# Side-chain changes in a nanobody against a Bacillus DUF5348 protein

The target was a DUF5348 domain-containing protein from Bacillus, and the sequence used may represent a single domain of it.

Target sequence: MKKEMKVEVTEDFSIYDHTGKVLLQEFREGEQYDVKLNDDTWEFICGETVAAEYDQFGKLTVHDCFKVIQ

The binder was a nanobody (VHH) of 125 residues, with this starting sequence: QVQLVESGGGSVQAGGSLRLSCAASGTTLSRYVVGWFRQAPGKEREGVAALRASRGTTYYADSVKGRFTVSLDNAKNTVYLQMNSLKPEDTALYYCAARRPLVNLFFVPENYDYWGQGTQVTVSA

The predicted pose of the binder on its target:
Amino acid sequence: MKKEMKVEVTEDFSIYDHTGKVLLQEFREGEQYDVKLNDDTWEFICGETVAAEYDQFGKLTVHDCFKVIQ
Amino acid sequence: QVQLVESGGGSVQAGGSLRLSCAASGTTLSRYVVGWFRQAPGKEREGVAALRASRGTTYYADSVKGRFTVSLDNAKNTVYLQMNSLKPEDTALYYCAARRPLVNLFFVPENYDYWGQGTQVTVSA
């Protein structure tokens, strides 16, 4: 089971707060992040978003707008 | 490119049931949070239900909790909204939408990347 990875953003996207008016986080294509598996949730959390996770079947799923890099 | 197509809207009397469908193409919904939103004339769009497909977890607005159920058929790449015990207040244009999993914030339309065209639900007294 992979516990750490580096991910790269493949497409710009933004995350807004509960009102929809305040920008909480912005990801730009090409940005790279080191992410660590959260043992309680089985998620690789990257700020306000989930970059990858082990799904309910135990399969590693890398979410849209991210890719795993070496 | 992700496309979402809703169907199953219509007219029903109060107390009745409808099932909305949201069929996806261009991706698999197992990678997304799928949200159902609705908008009545003259009102703001509001979140109704959401499904985090990777976990099988569901979220509901208080106004529909216990009456609506969201589910996924992976084989058909389709999300359903089962609406039971319908009330006139449920009358609205219903949209499905998809976004990347977030830690929170399941009912914020601005965080959804892909939207369907909407399907009308009308509930008469």

Numbering runs sequentially along each chain and follows no antibody scheme. The site on the target combined strands and loops, with hydrophobic residues such as Ile15, Ile45 and Val50 alongside the acidic Glu43, Glu48, Glu53 and Asp64. The nanobody met it with three loops, CDR1, CDR2 and CDR3.

All structures and outcomes here were predicted by a model, and none was tested experimentally. Each candidate was made from, and compared with, the best design so far, called the reference.

1. Arg55→Pro/Val108→Phe decreased predicted affinity. In the starting design, Arg55 of CDR2 formed a salt bridge with target Glu53 and hydrogen bonds to the target backbone at Thr41, Trp42 and Tyr54, while Val108 of CDR3 rested against target Asp17 and His18. Proline can supply neither arginine's charge nor its hydrogen bond donors, a plausible cost, although the candidate could not be placed reliably on the target. The starting design remained the reference.

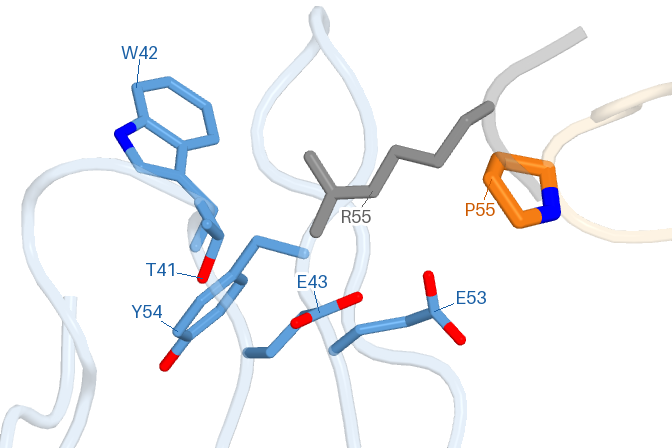
Arg55→Pro is shown with the old side chain gray, the new one orange, and target Thr41, Trp42, Glu43, Glu53 and Tyr54 blue. Here and below, any dashes link polar atoms that lie close in one sampled model; the text follows the consensus of the predictions, so the two can differ.

2. With Val103→Leu/Leu105→Tyr, both in CDR3, the nanobody was expected to be a stronger binder. Leu103 kept valine's contacts with target Ile45 and Glu48, including the backbone hydrogen bond to Glu48, and also reached target Val50. Tyr105 covered target Asp17, His18 and Leu24, where leucine had met only His18. The larger side chains probably buried more surface, outweighing the loss of a backbone bond from binder Ser54 to target Gln56 and a contact from binder Leu102 to target Thr49. This candidate became the reference.

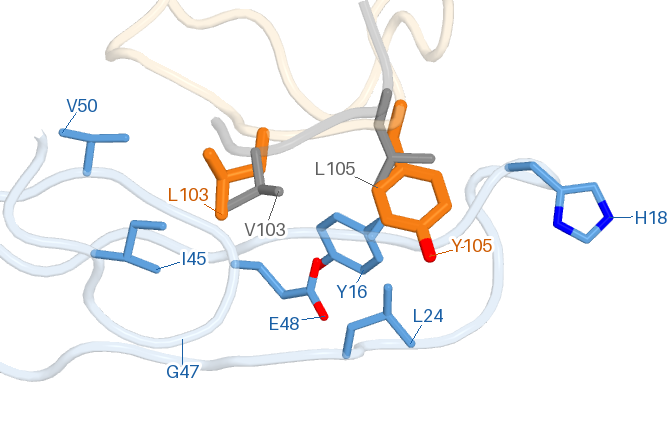
Val103→Leu/Leu105→Tyr is shown with target His18, Leu24, Ile45, Glu48 and Val50.

3. Leu103→Gln/Glu110→Arg lowered predicted affinity and was discarded. Leu103 had lain against target Ile45, Glu48 and Val50, and Glu110, also in CDR3, against target Tyr16 and Gly20. The new contacts were uncertain, but a polar amide may have been a poor substitute for leucine beside two aliphatic target residues.

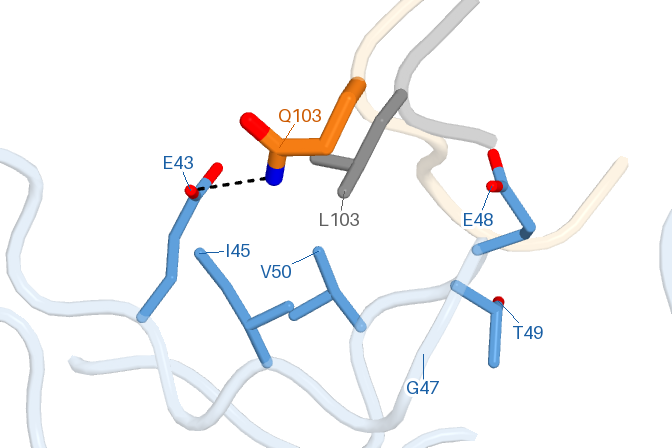
Leu103→Gln appears beside target Ile45, Glu48, Thr49 and Val50.

4. Tyr105→Val/Asn111→Phe was expected to give a much weaker binder, so the reference stood. Asn111 of CDR3 had touched target Ile15 and Tyr16 and formed a hydrogen bond to the Tyr16 backbone. A phenylalanine side chain cannot make that bond, and valine is probably too short to span tyrosine's patch. With no dependable model of the complex, either explanation remained possible.

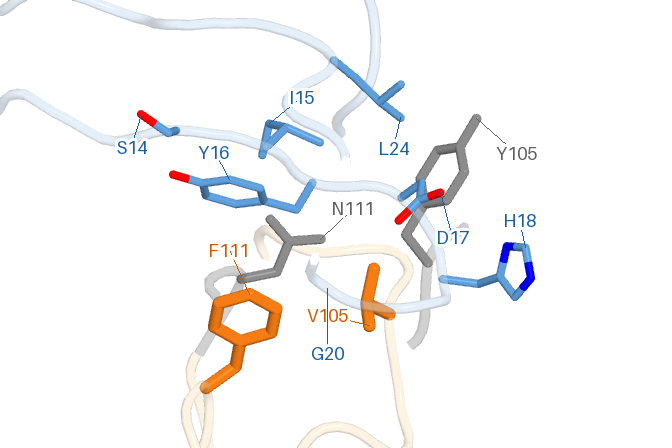
Tyr105→Val/Asn111→Phe is drawn with target Ile15, Tyr16, Asp17, His18 and Leu24.

5. Arg55→Leu/Leu102→Met reduced predicted affinity and was not kept. In the reference, Arg55 paired with target Glu43 and Glu53 and bonded to the target backbone at Thr41 and Trp42, while Leu102 of CDR3 touched target Ile15. The candidate's placement was unresolved. Leucine at position 55 would presumably leave those acidic groups and backbone oxygens short of a partner, and the effect of methionine could not be separated from this.

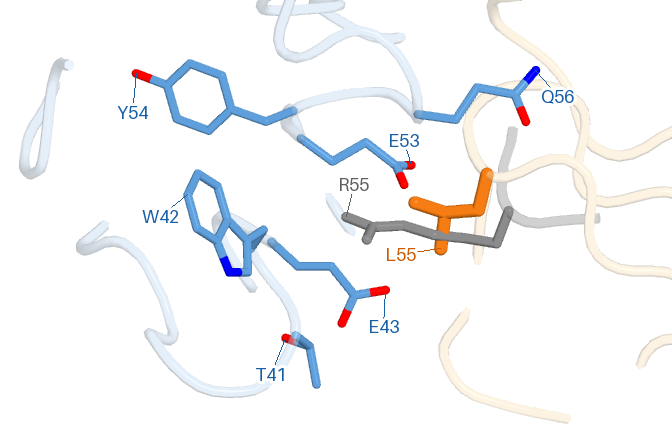
Arg55→Leu is shown near target Thr41, Trp42, Glu43 and Glu53.

6. For Arg52→Trp/Arg100→Tyr, predicted affinity fell. In CDR2, Trp52 lay against target Glu43 and Val50, replacing salt bridges to Glu43 and Glu53. In CDR3, Tyr100 kept contact with target Cys65 and gained a hydrogen bond to Asp64, but gave up arginine's salt bridge to target Glu11 and its contact with Phe13. Binder Arg55 also lost its pairing with target Glu53. The aromatic rings apparently did not repay the lost charge interactions, and both changes were dropped.

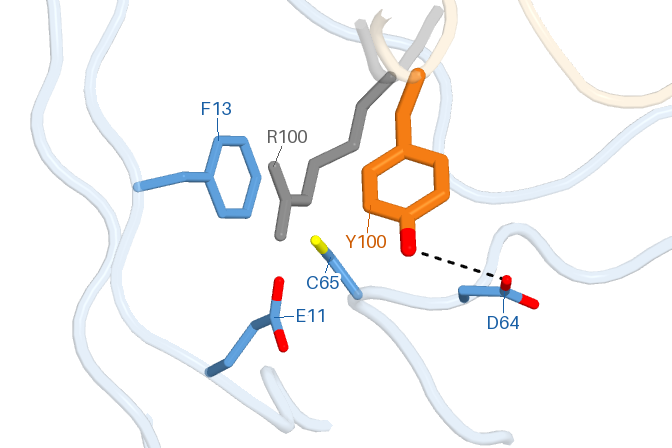
Arg100→Tyr appears with target Glu11, Phe13, Asp64 and Cys65.

7. Arg31→Ser/Glu110→Gln increased predicted affinity, and both changes were carried forward. Arg31 of CDR1 had formed a salt bridge with target Asp64, whereas serine only grazed target Thr61 and His63. Gln110 sat against target Tyr16 and Gly20 just as glutamate had. These contacts did not explain the gain, although removing a negative charge near an acidic target may have helped.

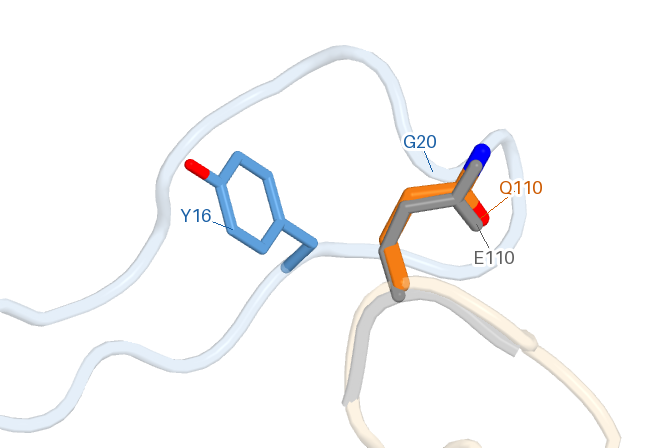
Glu110→Gln is shown beside target Tyr16 and Gly20.

8. Tyr32→Asn/Val108→Gln brought a large decrease in predicted affinity and was rejected. Tyr32 of CDR1 had made a hydrogen bond to target Asp64, and Val108 had leaned on target His18. No trustworthy arrangement emerged for the candidate. Asparagine may have been too short to reach the aspartate, or glutamine less suited than compact valine to lying against the histidine.

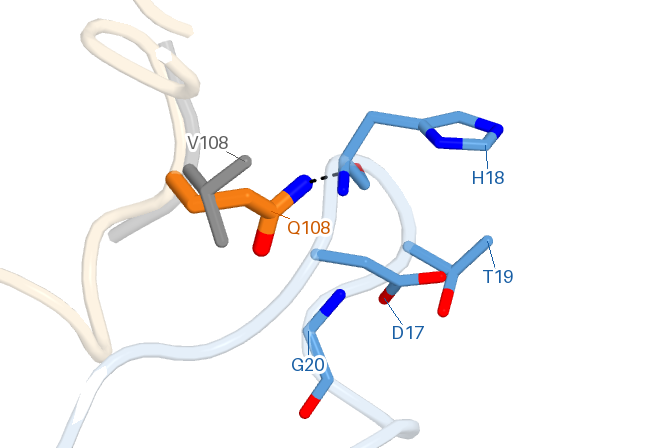
Val108→Gln is drawn with target Asp17, His18, Thr19 and Gly20.

9. The Pro101→Gln/Leu103→Lys candidate was expected to be a weaker binder and was set aside. Gln101 of CDR3 gained a hydrogen bond to target His63 and contact with Val50, but lost proline's backbone bond to target Thr49. Lys103 touched only target Glu48, giving up Ile45, Thr49, Val50 and the backbone bond to Glu48. Binder Leu102 also left target Ile15. Together these losses suggested that the loop sat less snugly, despite a new bond from binder Arg99 to the backbone of target Ser14.

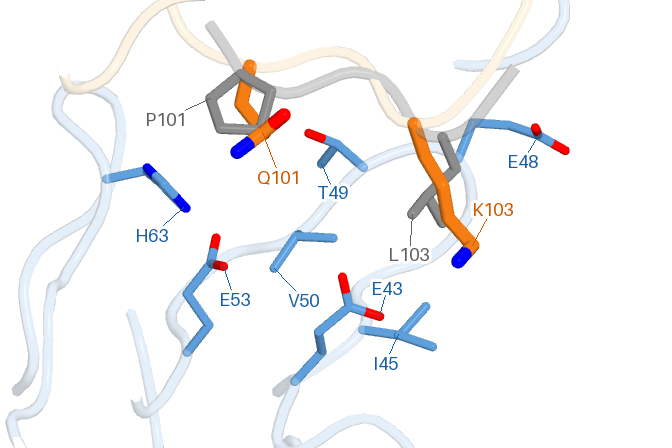
Pro101→Gln/Leu103→Lys appears with target Ile45, Glu48, Thr49, Val50 and His63.

10. With Leu103→Ala/Gln110→Glu, predicted affinity dropped sharply, leaving the reference in place. The complex could not be modelled with confidence. Alanine's methyl group would probably cover little of the surface that leucine had occupied on target Ile45, Glu48, Thr49 and Val50. The negative charge restored near target Tyr16 and Gly20 may have added to the cost.

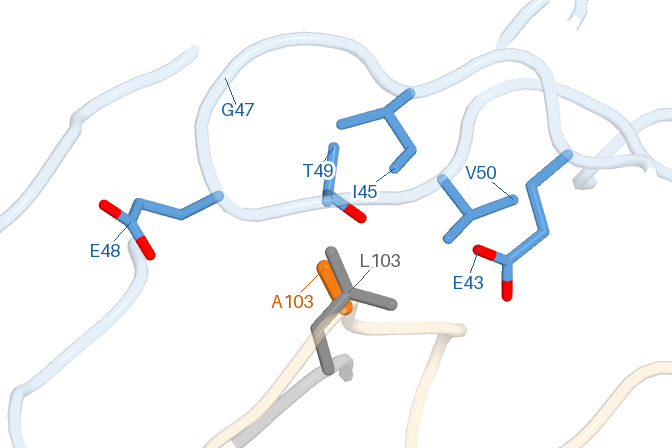
Leu103→Ala is shown with target Ile45, Glu48, Thr49 and Val50.

11. Ser31→His/Leu103→Phe gave a weaker predicted binder and was not retained. His31 made fuller contact with target Thr61 than serine had. Phe103, however, only brushed target Glu48 and Thr49, without leucine's backbone bond or its contacts with target Ile45 and Val50, and binder Asn111 lost touch with target Ile15. Hydrophobicity alone seemed insufficient at position 103, where a rigid ring may fit poorly.

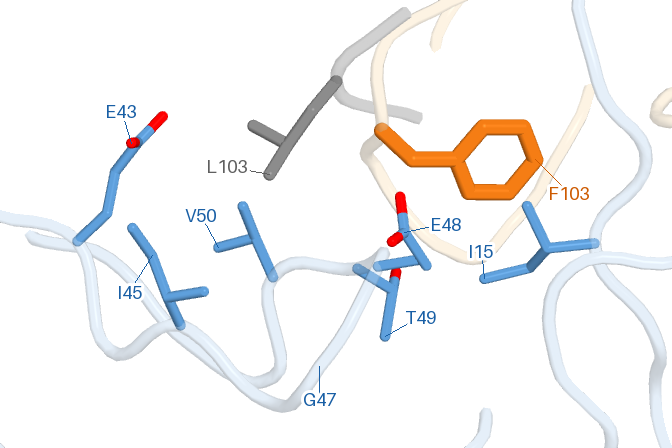
Leu103→Phe is drawn near target Ile15, Ile45, Glu48, Thr49 and Val50.

12. Tyr105→Arg/Asn111→Pro greatly decreased predicted affinity, and neither change was kept. The candidate had no reliable binding geometry. It lacked both the ring that had covered target Asp17, His18 and Leu24 and the amide that had bonded to the backbone of target Tyr16. Proline may also have distorted CDR3 by restricting its backbone.

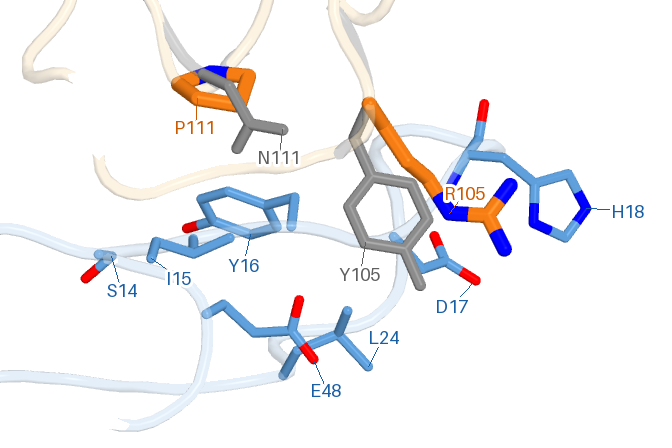
Tyr105→Arg/Asn111→Pro is overlaid on the reference pose beside target Tyr16, Asp17, His18 and Leu24.

13. Arg55→Asn/Val108→Tyr was expected to make a far weaker binder and was discarded. Arg55 had reached target Glu53 and the target backbone at Thr41 and Tyr54, a span that short, neutral asparagine is unlikely to match. Tyrosine may also have crowded target His18, where valine had fitted. The new model was too uncertain to confirm either idea.

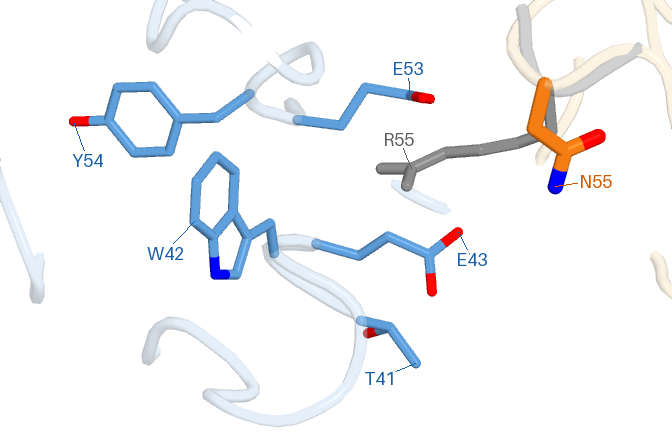
Arg55→Asn is overlaid on the reference pose near target Thr41, Glu43, Glu53 and Tyr54.

14. After Gln110→Thr/Asn111→Tyr, predicted affinity was much lower, and the reference was unchanged. The replaced residues had together contacted target Ile15, Tyr16 and Gly20, but their successors could not be located with confidence. As in candidate 4, an aromatic ring replaced the small amide at position 111, which probably sacrificed its hydrogen bond to the target backbone.

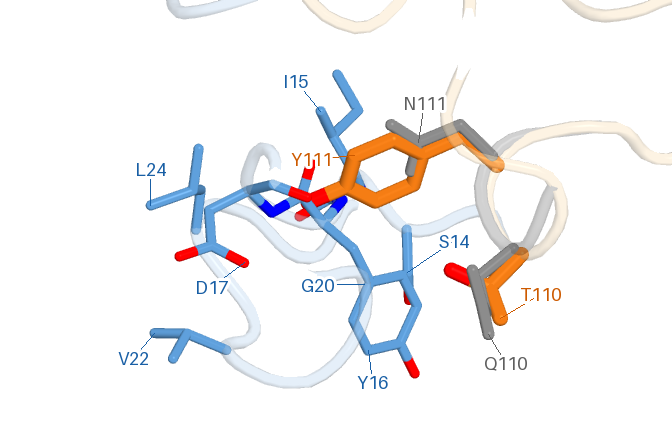
Gln110→Thr/Asn111→Tyr is laid onto the reference pose with target Ile15, Tyr16 and Gly20.

15. Ser31→Arg/Leu103→Val, which restored two starting residues, decreased predicted affinity and was not adopted. Arg31 regained its salt bridge to target Asp64 and its backbone hydrogen bond to target His63. Val103 held on to target Ile45 and Glu48 but fell short of Thr49 and Val50, and binder Asn111 lost contact with target Ile15. The reduced packing may have outweighed the polar gains, even though binder Leu102 now reached target Thr49.

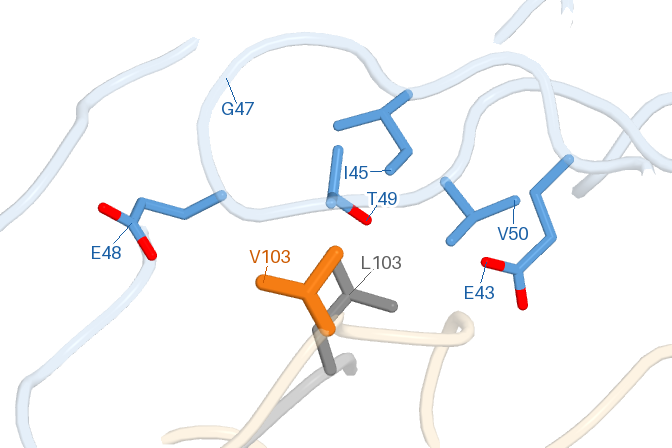
Leu103→Val appears beside target Ile45, Glu48, Thr49 and Val50.

16. Tyr105→His/Asn111→Val caused a steep fall in predicted affinity and was rejected. Histidine offers a smaller ring than tyrosine to target Asp17, His18 and Leu24, and valine has no side-chain donor for the backbone of target Tyr16. The new contacts could not be established. Every replacement of Asn111 had accompanied a large loss, which suggested that it mattered, although it was never changed alone.

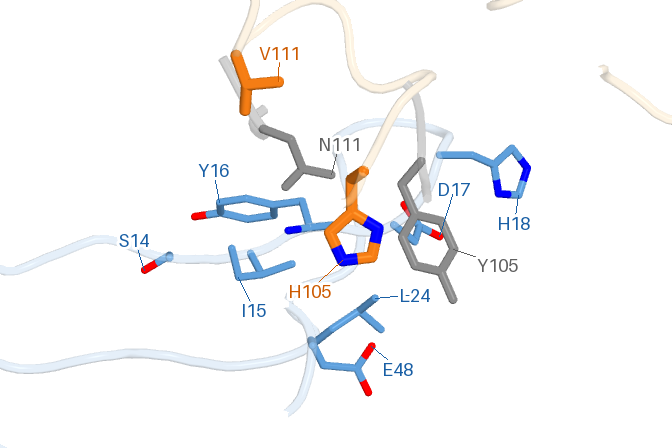
Tyr105→His/Asn111→Val is laid onto the reference pose near target Tyr16, Asp17, His18 and Leu24.

17. With Arg55→Lys/Tyr105→Trp, the nanobody was expected to bind more weakly, so the reference was retained. Lys55 preserved the salt bridge to target Glu53 and the bonds to the target backbone at Thr41 and Tyr54, and it also touched Glu43. Trp105 kept tyrosine's contacts and added a hydrogen bond to target Glu48. The contacts therefore offered no clear reason for the decrease.

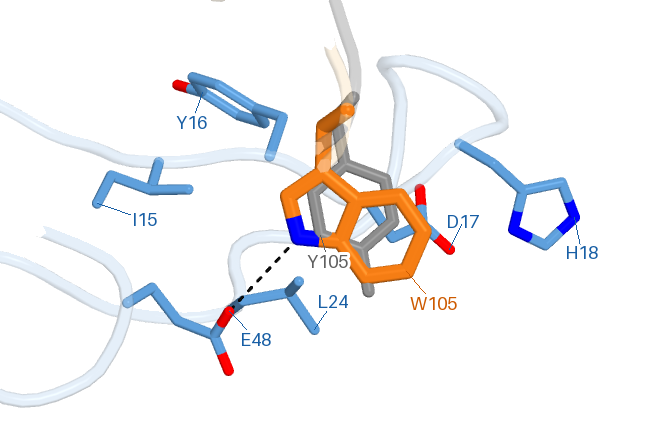
Tyr105→Trp is shown with target Asp17, His18, Leu24 and Glu48.

18. Ser31→Asn/Arg99→Met increased predicted affinity and became the reference. Asn31, like serine, scarcely met target Thr61 and His63. Arg99 of CDR3 had skimmed target Phe13, Ser14 and Ile15, whereas methionine made no persistent contact. Nearby, binder Pro101 gained a backbone hydrogen bond with target Val50 and binder Leu102 reached target Thr49, while binder Leu103 lost contact with target Val50. The benefit may thus have been indirect, arising from a shift in how CDR3 was seated.

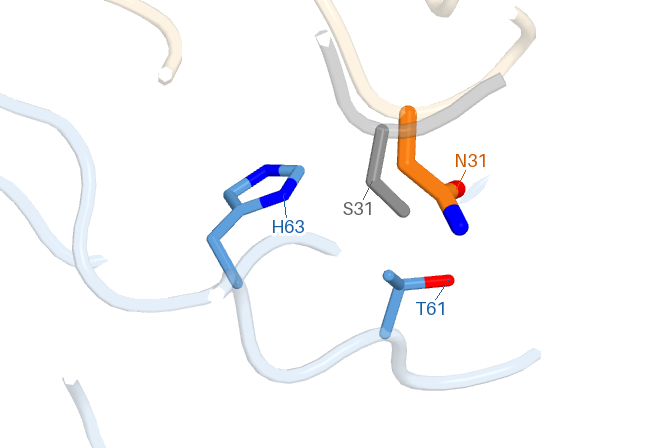
Ser31→Asn is drawn beside target Thr61 and His63.

Candidate 18 was the best design overall, carrying Arg31→Asn/Arg99→Met/Val103→Leu/Leu105→Tyr/Glu110→Gln. It was expected to be a much stronger binder than the starting nanobody, and its interface was predicted with moderate confidence.

Final sequence: QVQLVESGGGSVQAGGSLRLSCAASGTTLSNYVVGWFRQAPGKEREGVAALRASRGTTYYADSVKGRFTVSLDNAKNTVYLQMNSLKPEDTALYYCAAMRPLLNYFFVPQNYDYWGQGTQVTVSA

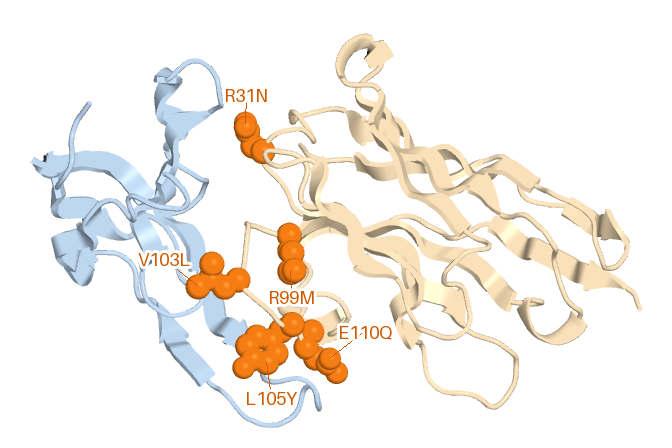
The final complex is shown with the target pale blue, the binder pale orange and the side chains that differ from the start as orange spheres.

Because changes came in pairs, the preferences of single positions remain inferences. The predictions favored a CDR3 whose backbone, at Pro101 and Leu103, bonded to target Glu48, Thr49 and Val50, with Leu102 against target Ile15. They favored medium-sized, aliphatic leucine at binder position 103 beside target Ile45, and tyrosine at 105 across target Asp17, His18 and Leu24. Further along the loop, the best design had compact Val108, neutral Gln110 and the amide of Asn111 bonded to the backbone of target Tyr16.

The acidic part of the site was best matched by binder Arg52 and Arg55 facing target Glu43 and Glu53, supported by hydrogen bonds from binder Ser54 to target Glu53 and from binder Tyr32 to target Asp64. Arginine was dispensable at binder positions 31 and 99, where the best design had a small polar residue and methionine, respectively. The predictions argued against replacing Asn111 or the CDR2 arginines, and against a tiny, polar, charged or aromatic side chain at position 103.